# Engineering a minibinder against a DUF2780 protein

The target was a DUF2780 domain-containing protein from *Corynebacterium*.

Target sequence: MENILLGSQRPAVVSALTNVAHSVIESTGGITGMALKGGLKTATAVRDDIVPHAIDTLLPDLAAALEPYWNTYSAGGFAGSFGAYLAENSSSVTADLAAIADGYVEGHDIGALKKLYTSARNKGLEVLGKHLGELGDTLEKFA

Starting binder sequence: DKIIELLEELIEAIENDDEEKAKEILEELIKLFKSKDPRFAKHMQEIKEILSASDEVGDDNKKWVTQIILSILQVFLEELKKNQ

Backbone model:
């Protein structure tokens, strides 16, 4: 998986994951969706390519974190898609993704966006955890 | 300077749970920037809508929404201060 995601298809992978990020937030309803969308619009106002840039920067760590899940999934015995596999392991996958996002914020000077990240983090990860099916299915298309 | 002062007052009002004051300041920001910076005025209008919608939710969700609003306002404040 890592060689595929970080190879010649990397720009397409970043674009697809950017679409996943937007889809996740747009599908989130109620006040949670409004607030997360407001936060994303604010981040985009600071840097218009913030989402694809962050995804591209994180992609090596994301690929490495998902490699064990992919290896176990692809060894067989699971009747669903990779997305369904990640969803069945959502607690550990979400924790791994949280560590990656935290590492990005720690390793980069994002200024005032750090407070926005800190405030949005837990709800954002909760929402992402409900959409691991879309994440995994999107990545499997490149594998 | 006027935007910065109003944003600082808005942040303080929200931190003090003075929603009426917060909405008054948001109204003033919208009026002041409607023609000068329509995109900023639109952002302030959206924040006002989020704040109003938070009155309809439970205490935990309202607290979280308040934190998001404060973080958004801090982003705008810091960006404006960079241009001083």
């Amino acid at each position: 998986m890592e060689n595929i995601l970080l190879g010649s298809q990397r720009p397409a992978v970043v674009s697809a994951l950017t679409n996943v990020a937007h889809s996740v937030i747009e599908s989130t309803g109620g006040i949670t969706g409004m607030a997360l969308k407001g936060g994303l619009k604010t981040a985009t106002a600071v840097r218009d390519d913030i989402v694809p840039h962050a995804i591209d920067t994180l992609l090596p760590d994301l690929a490495a974190a998902l490699e064990p899940y992919w290896n176990t999934y692809s060894a067989g015995g699971f009747a669903g898609s990779f997305g369904a596999y990640l969803a069945e392991n959502s607690s550990s996958v979400t924790a791994d993704l949280a560590a990656i996002a935290d590492g990005y914020v720690e390793g980069h000077d994002i200024g005032a966006l750090k407070k926005l990240y800190t405030s949005a983090r837990n709800k954002g990860l909760e929402v992402l955890g409900k959409h691991l099916g879309e994440l995994g299915d999107t990545l499997e298309k490149f594998a | 300077d006027k935007i910065i002062e109003l944003l600082e007052e808005l942040i303080e009002a929200i931190e003090n749970d003075d929603e009426e004051k917060a909405k008054e300041i948001l109204e003033e920001l919208i009026k002041l920037f409607k023609s000068k910076d329509p995109r900023f005025a639109k952002h302030m209008q959206e924040i006002k809508e989020i704040l109003s919608a938070s009155d309809e939710v439970g205490d935990d969700n309202k607290k979280w929404v308040t934190q998001i609003i404060l973080s958004i306002l801090q982003v705008f404040l810091e960006e404006l201060k960079k241009n001083q």

All structures and effects on binding were predicted by computation rather than measured.

## Design 1: R39E/E49I/S54N

The R39E/E49I/S54N substitutions greatly reduced predicted affinity relative to the starting binder, the first reference. Binder Arg39, Glu49 and Ser54, all on helix 3, had only grazed target Ala45, Met34 and Ile31, respectively. The mutant could not be placed reliably on the target, and those marginal contacts did not explain the loss.

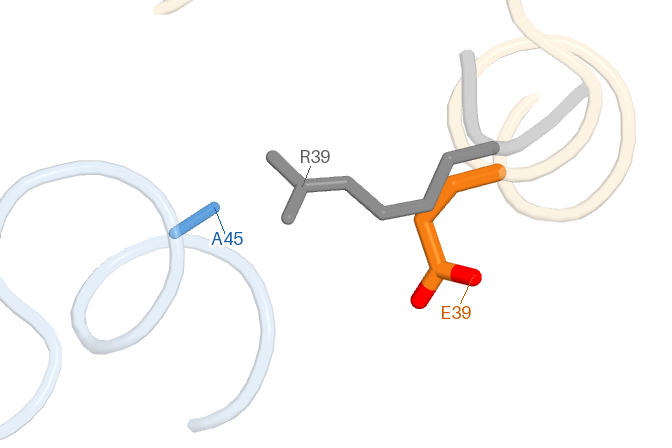
R39E near target Ala45, overlaid on the reference pose, with the old side chain gray, the new one orange and the target blue. In every panel, a dashed line is a polar contact in that particular model; the text goes by what most predictions agree on, which may be fewer bonds.

## Design 2: E49F/F76S/E79L

In the computational screen, E49F/F76S/E79L was predicted to weaken binding. Binder Phe49 settled against target Met34, and Leu79 retained the contact with target Val46. On binder helix 4, however, Phe76 had covered target Thr42, whereas the small, polar serine made no lasting contact. Losing that ring was a plausible cause.

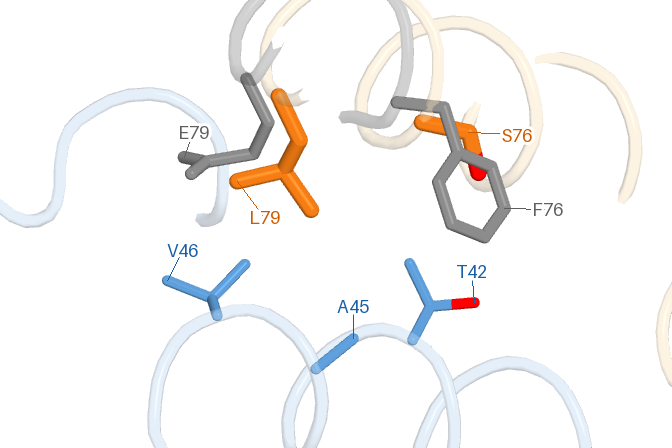
E79L and F76S beside target Thr42, Ala45 and Val46.

## Design 3: I50W/I68W

The computed outcome of I50W/I68W was a large loss of binding. Binder Ile50 had rested on target Met34, and Ile68 had fitted among target Ala35, Ser119 and Ala120. No dependable pose emerged, suggesting that one or both tryptophans were too bulky for these closely spaced helices.

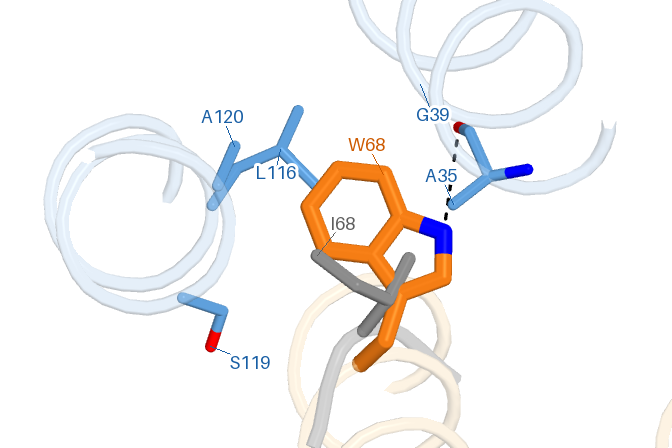
I68W among target Ala35, Ser119 and Ala120.

## Design 4: A22S/E46D/W64D

Introducing A22S/E46D/W64D kept predicted affinity about the same, and the reference was retained. Binder residue 22 lay away from the interface, while Asp46 preserved the salt bridge to target Lys41. On helix 4, Trp64 had spanned target Thr32, Ala35, Leu36 and Lys123 and hydrogen-bonded to the target's Ser119 backbone. Asp64 kept only target Lys123, adding a salt bridge to it. That charge pair, with new contacts elsewhere, may have offset the lost ring.

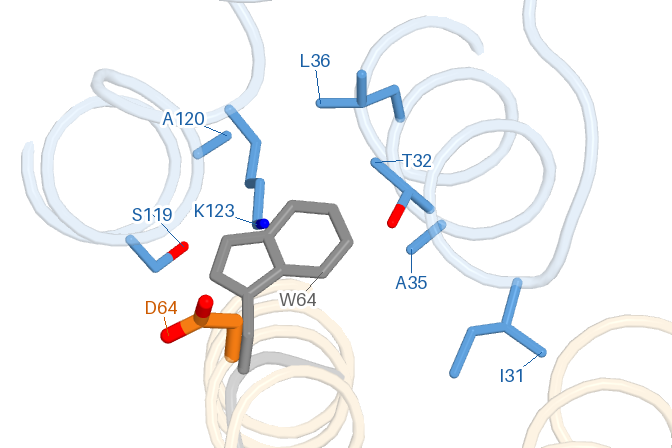
W64D near target Thr32, Ala35, Leu36, Ser119 and Lys123.

## Design 5: E49L/W64Y/I72M

The E49L/W64Y/I72M substitutions sharply reduced modelled affinity. Binder positions 49 and 72 kept their partners. Tyr64 lay against target Ala120 and Lys123, giving up Thr32, Ala35, Leu36 and the hydrogen bond to Ser119. Tyrosine perhaps fared poorly because it supplied neither tryptophan's coverage nor aspartate's charge, although its effect was not isolated.

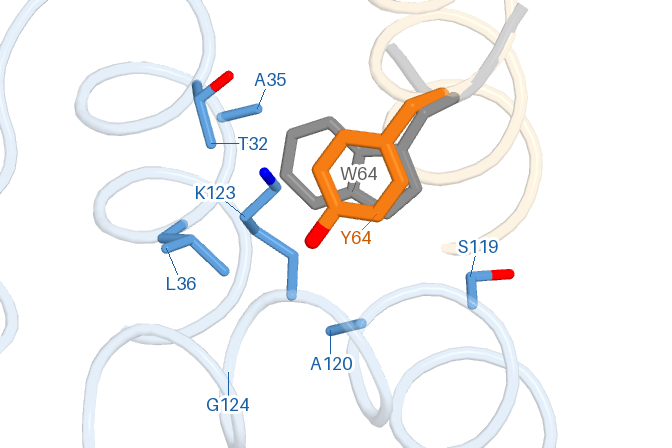
W64Y near target Thr32, Leu36, Ala120 and Lys123.

## Design 6: E46M/I50L

E46M/I50L was predicted to strengthen binding, and this design became the reference. On binder helix 3, Met46 exchanged the salt bridge to target Lys41 for contact with target Gly38. Leu50 held on to target Met34 and also reached Ala35. Glycine and alanine leave a shallow surface on a helix, which these nonpolar side chains probably covered more fully.

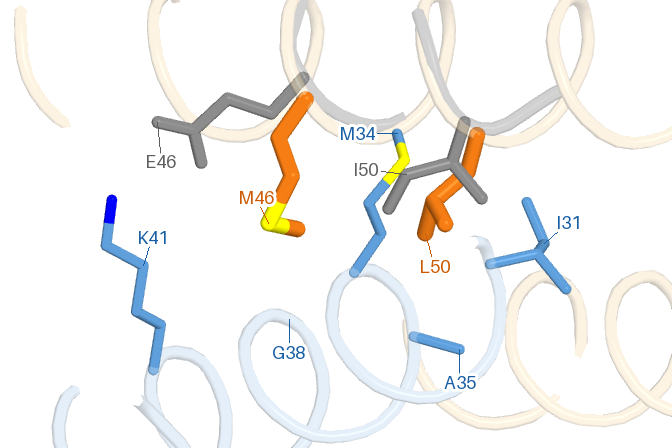
I50L and E46M facing target Met34, Ala35, Gly38 and Lys41.

## Design 7: I14L/H43N/S71G

The predicted outcome of I14L/H43N/S71G was a loss of binding. Binder residue 14 lay outside the interface, and Asn43 only brushed target Lys41, where histidine had rested. Gly71 lost the serine's hydrogen bond to target Ser119 and most of its contact with target Leu116. Glycine may also have destabilized helix 4.

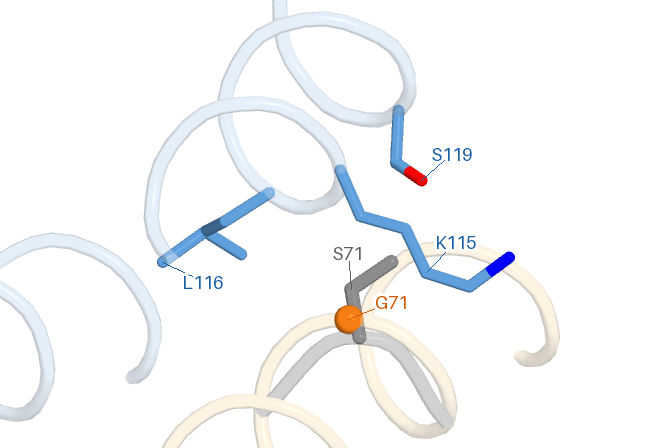
S71G opposite target Lys115, Leu116 and Ser119.

## Design 8: R39Q/H43N/I72M

Introducing R39Q/H43N/I72M left computed affinity essentially unchanged, so the reference stood. Binder residue 39 had no persistent partner, and Met72 covered target Gly38, Gly39 and Thr42 as isoleucine had. Asn43 again loosened the contact with target Lys41, which binder Met46 now reached. Tolerance of H43N here pointed toward S71G as the likelier liability in design 7.

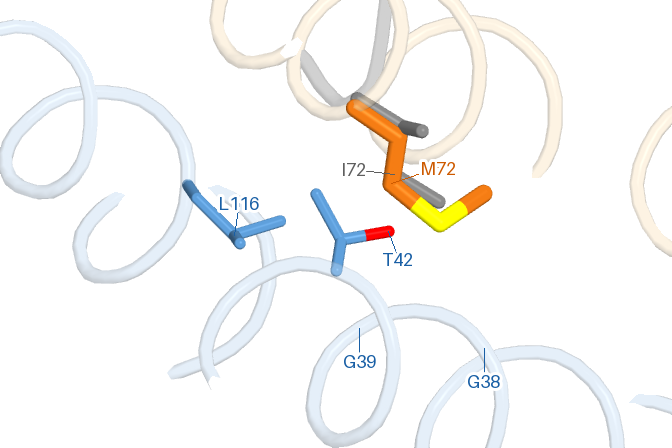
I72M against target Gly38, Gly39 and Thr42.

## Design 9: S54W/I72R/E79D

The S54W/I72R/E79D substitutions greatly reduced predicted affinity and left no reliable pose. Binder Ile72 had lain over target Gly38, Gly39 and Thr42, a patch with no countercharge for arginine. Added bulk at binder position 54, near target Ile31, or a shorter side chain at 79, beside target Val46, could also have contributed.

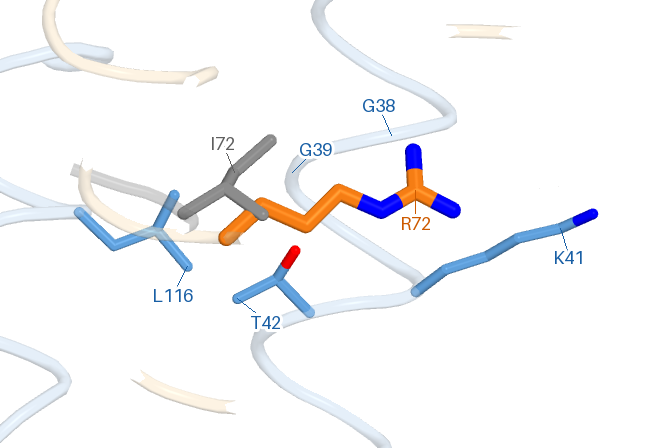
I72R near target Gly38, Gly39, Lys41 and Thr42.

## Design 10: N61E/K63R/I72M

In the screen, N61E/K63R/I72M was predicted to strengthen binding, and all three helix 4 mutations entered the reference. Binder Glu61 lost the asparagine's hydrogen bond to target Lys123, residue 63 remained unengaged, and Met72 retained target Gly38, Gly39 and Thr42. Binder Val75 newly reached target Leu116. Since I72M had also appeared in neutral and unfavorable designs, the source of the gain was unclear.

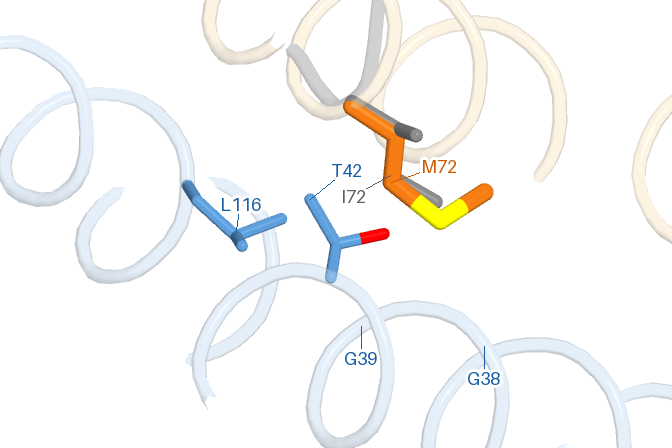
I72M beside target Gly38, Gly39, Thr42 and Leu116.

## Design 11: L50I/M72D

The modelled outcome of L50I/M72D was a large loss of binding. Binder Ile50 kept target Met34 but lost Ile31 and Ala35. Binder Asp72 hydrogen-bonded to target Thr42 but no longer covered Gly38 and Gly39. That bond probably could not repay the cost of removing water from a carboxylate and surrendering nonpolar contact.

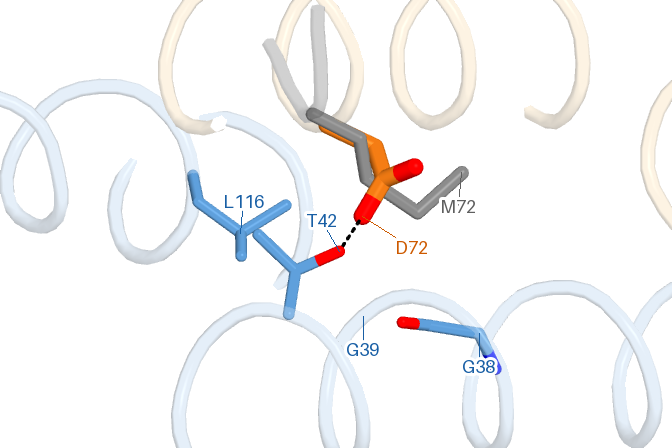
M72D facing target Gly38, Gly39 and Thr42.

## Design 12: E49D/V75F/E78S

Introducing E49D/V75F/E78S lowered predicted affinity. Binder residue 49 remained peripheral. On helix 4, Phe75 gained target Ala45 and Val46 but lost Leu116, while binder Glu79 lost target Val46. Ser78 scarcely reached target Ala112, against which glutamate had rested. The ring may have crowded its neighbors, or the shorter serine may have cancelled any benefit.

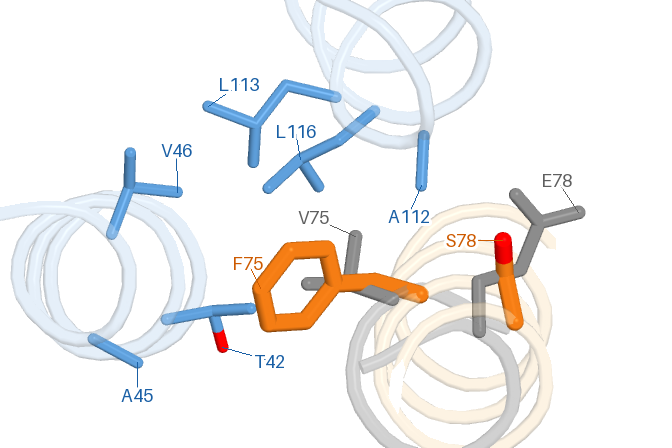
V75F and E78S near target Ala45, Val46, Ala112 and Leu116.

## Design 13: A53M/Q67S/I68D

The A53M/Q67S/I68D substitutions strongly reduced computed affinity. Binder Met53 added contact with target Ile31, and residue 67 stayed marginal. Asp68 retained target Ala35 but lost Ser119 and Ala120. Placing a charge in the uncharged niche that isoleucine had filled was the likeliest problem.

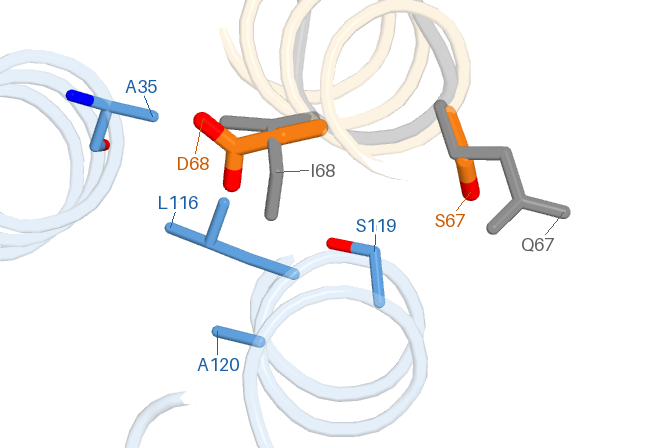
I68D and Q67S beside target Ala35, Ser119 and Ala120.

## Design 14: R39Q/I68V

R39Q/I68V was predicted to leave binding about the same and was not carried forward. Binder residue 39 remained unengaged, while Val68 kept target Ser119 but lost Ala35 and Ala120. Alongside the tryptophan and aspartate designs, this suggested that modest size and nonpolar character mattered more here than preserving every contact.

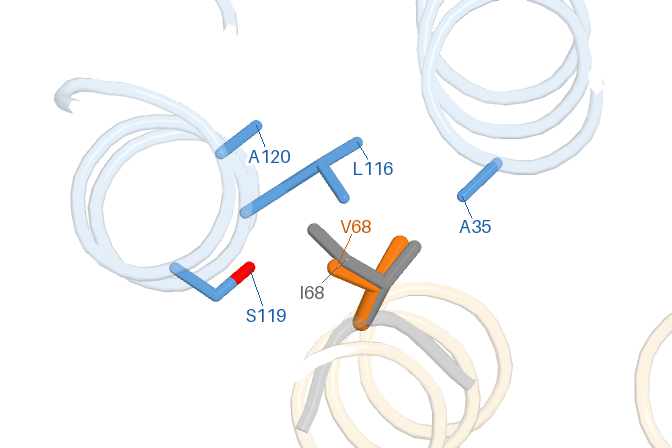
I68V among target Ala35, Ser119 and Ala120.

## Design 15: E49R/L50F/E79D

The expected outcome of E49R/L50F/E79D was a large loss of binding. Binder Arg49 lost a faint contact with target Met34, and Asp79 still met target Val46. Phe50 kept target Met34 and Ala35 while trading Ile31 for Gly38. A rigid ring may have fitted this shallow surface poorly, but the contacts alone did not explain so large a drop.

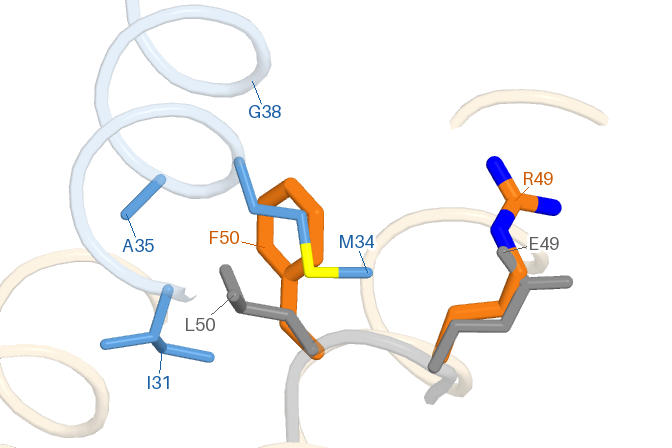
L50F and E49R near target Ile31, Met34, Ala35 and Gly38.

## Design 16: K2L/Q74E/E79I

Introducing K2L/Q74E/E79I raised predicted affinity and established a new reference. Near the end of helix 4, Ile79 covered target Ala45 as well as Val46, plausibly suiting this nonpolar patch better than glutamate. Binder Glu74 lightly approached target Lys115, perhaps adding charge attraction, and Leu2 stayed clear of the interface. Binder Glu78 gained target Gly111, while Val75 lost target Leu116. No single mutation could be credited.

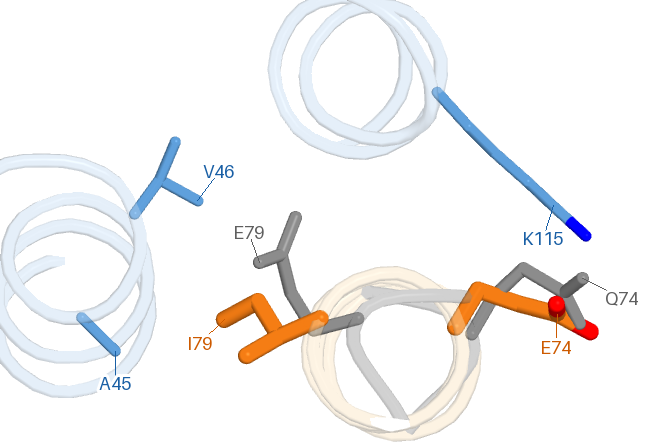
E79I and Q74E with target Ala45, Val46 and Lys115.

## Design 17: E49G/W64D/Q67D

The E49G/W64D/Q67D substitutions reduced predicted affinity. Binder Asp64 again exchanged tryptophan's broad coverage and hydrogen bond for a salt bridge to target Lys123, while binder residues 49 and 67 stayed peripheral. Because design 4 had tolerated W64D, context probably mattered: Gly49 could have loosened helix 3, and binder Glu61, Asp64 and Asp67 could have repelled one another.

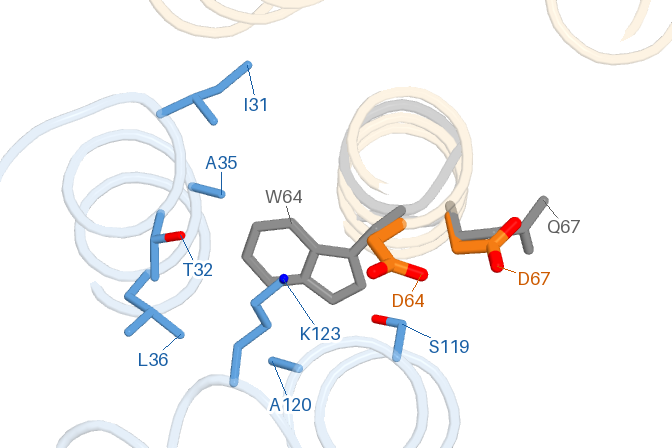
W64D and Q67D near target Thr32, Leu36, Ser119 and Lys123.

## Design 18: L50E/E78D

In the screen, L50E/E78D was predicted to weaken binding severely. Binder Glu50 lost target Ala35 and brought a charge against nonpolar Met34, probably an unfavorable exchange. The shorter Asp78 still touched target Ala112 but lost the hydrogen bond to its backbone and the contact with target Gly111. Binder Val75 also parted from target Leu113.

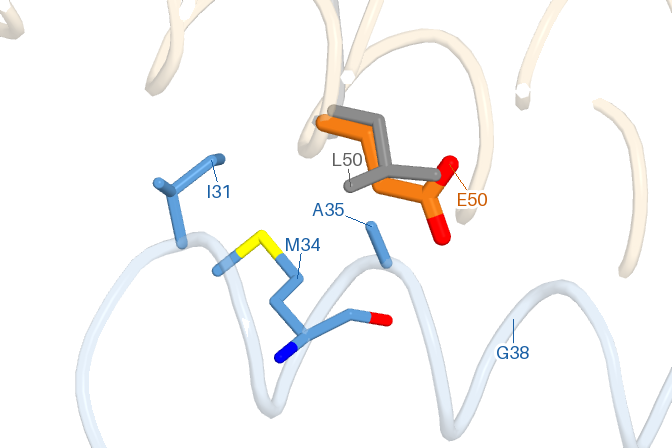
L50E facing target Ile31, Met34, Ala35 and Gly38.

## The final design

Design 16 was the best overall, with far stronger predicted binding than the starting binder. It carried K2L/E46M/I50L/N61E/K63R/I72M/Q74E/E79I, accumulated in designs 6, 10 and 16.

Final sequence: DLIIELLEELIEAIENDDEEKAKEILEELIKLFKSKDPRFAKHMQMIKELLSASDEVGDDEKRWVTQIILSMLEVFLEILKKNQ

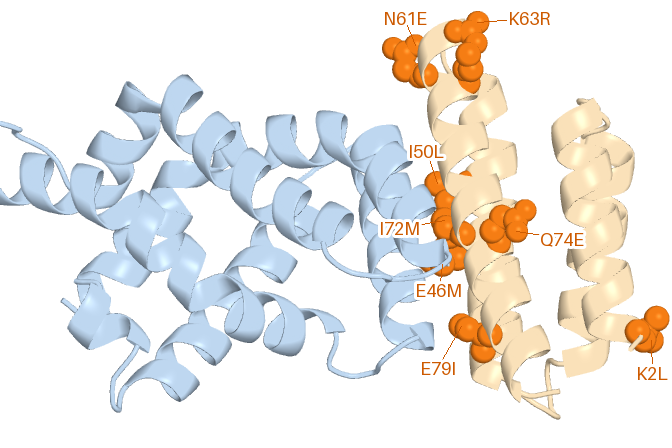
The final complex, with the target pale blue, the binder pale orange and side chains that differ from the start as orange spheres.

## What this target wants from a binder

The predictions favored medium-sized nonpolar side chains on binder helices 3 and 4, laid over a target surface rich in glycine and alanine. Binder Met46, Leu50 and Met72 covered the target helix from Met34 to Thr42. Isoleucine or valine suited binder position 68, Val75 bridged target Thr42, Ala112 and Leu113, and binder Phe76 and Ile79 extended coverage toward target Ala45 and Val46.

The favored design also retained hydrogen bonds from binder Trp64 and Ser71 to target Ser119, and from binder Glu78 to the backbone of target Ala112. Tryptophan gave the broadest coverage at position 64, although aspartate was tolerated in one setting.

The predictions argued against charges at binder positions 50, 68 and 72, aromatic rings at 50, 68 and 75, tyrosine at 64, and shortening to Gly71, Ser76, Ser78, Asp78 or Asp79. Every design combined mutations, so these preferences for individual positions remained inferences.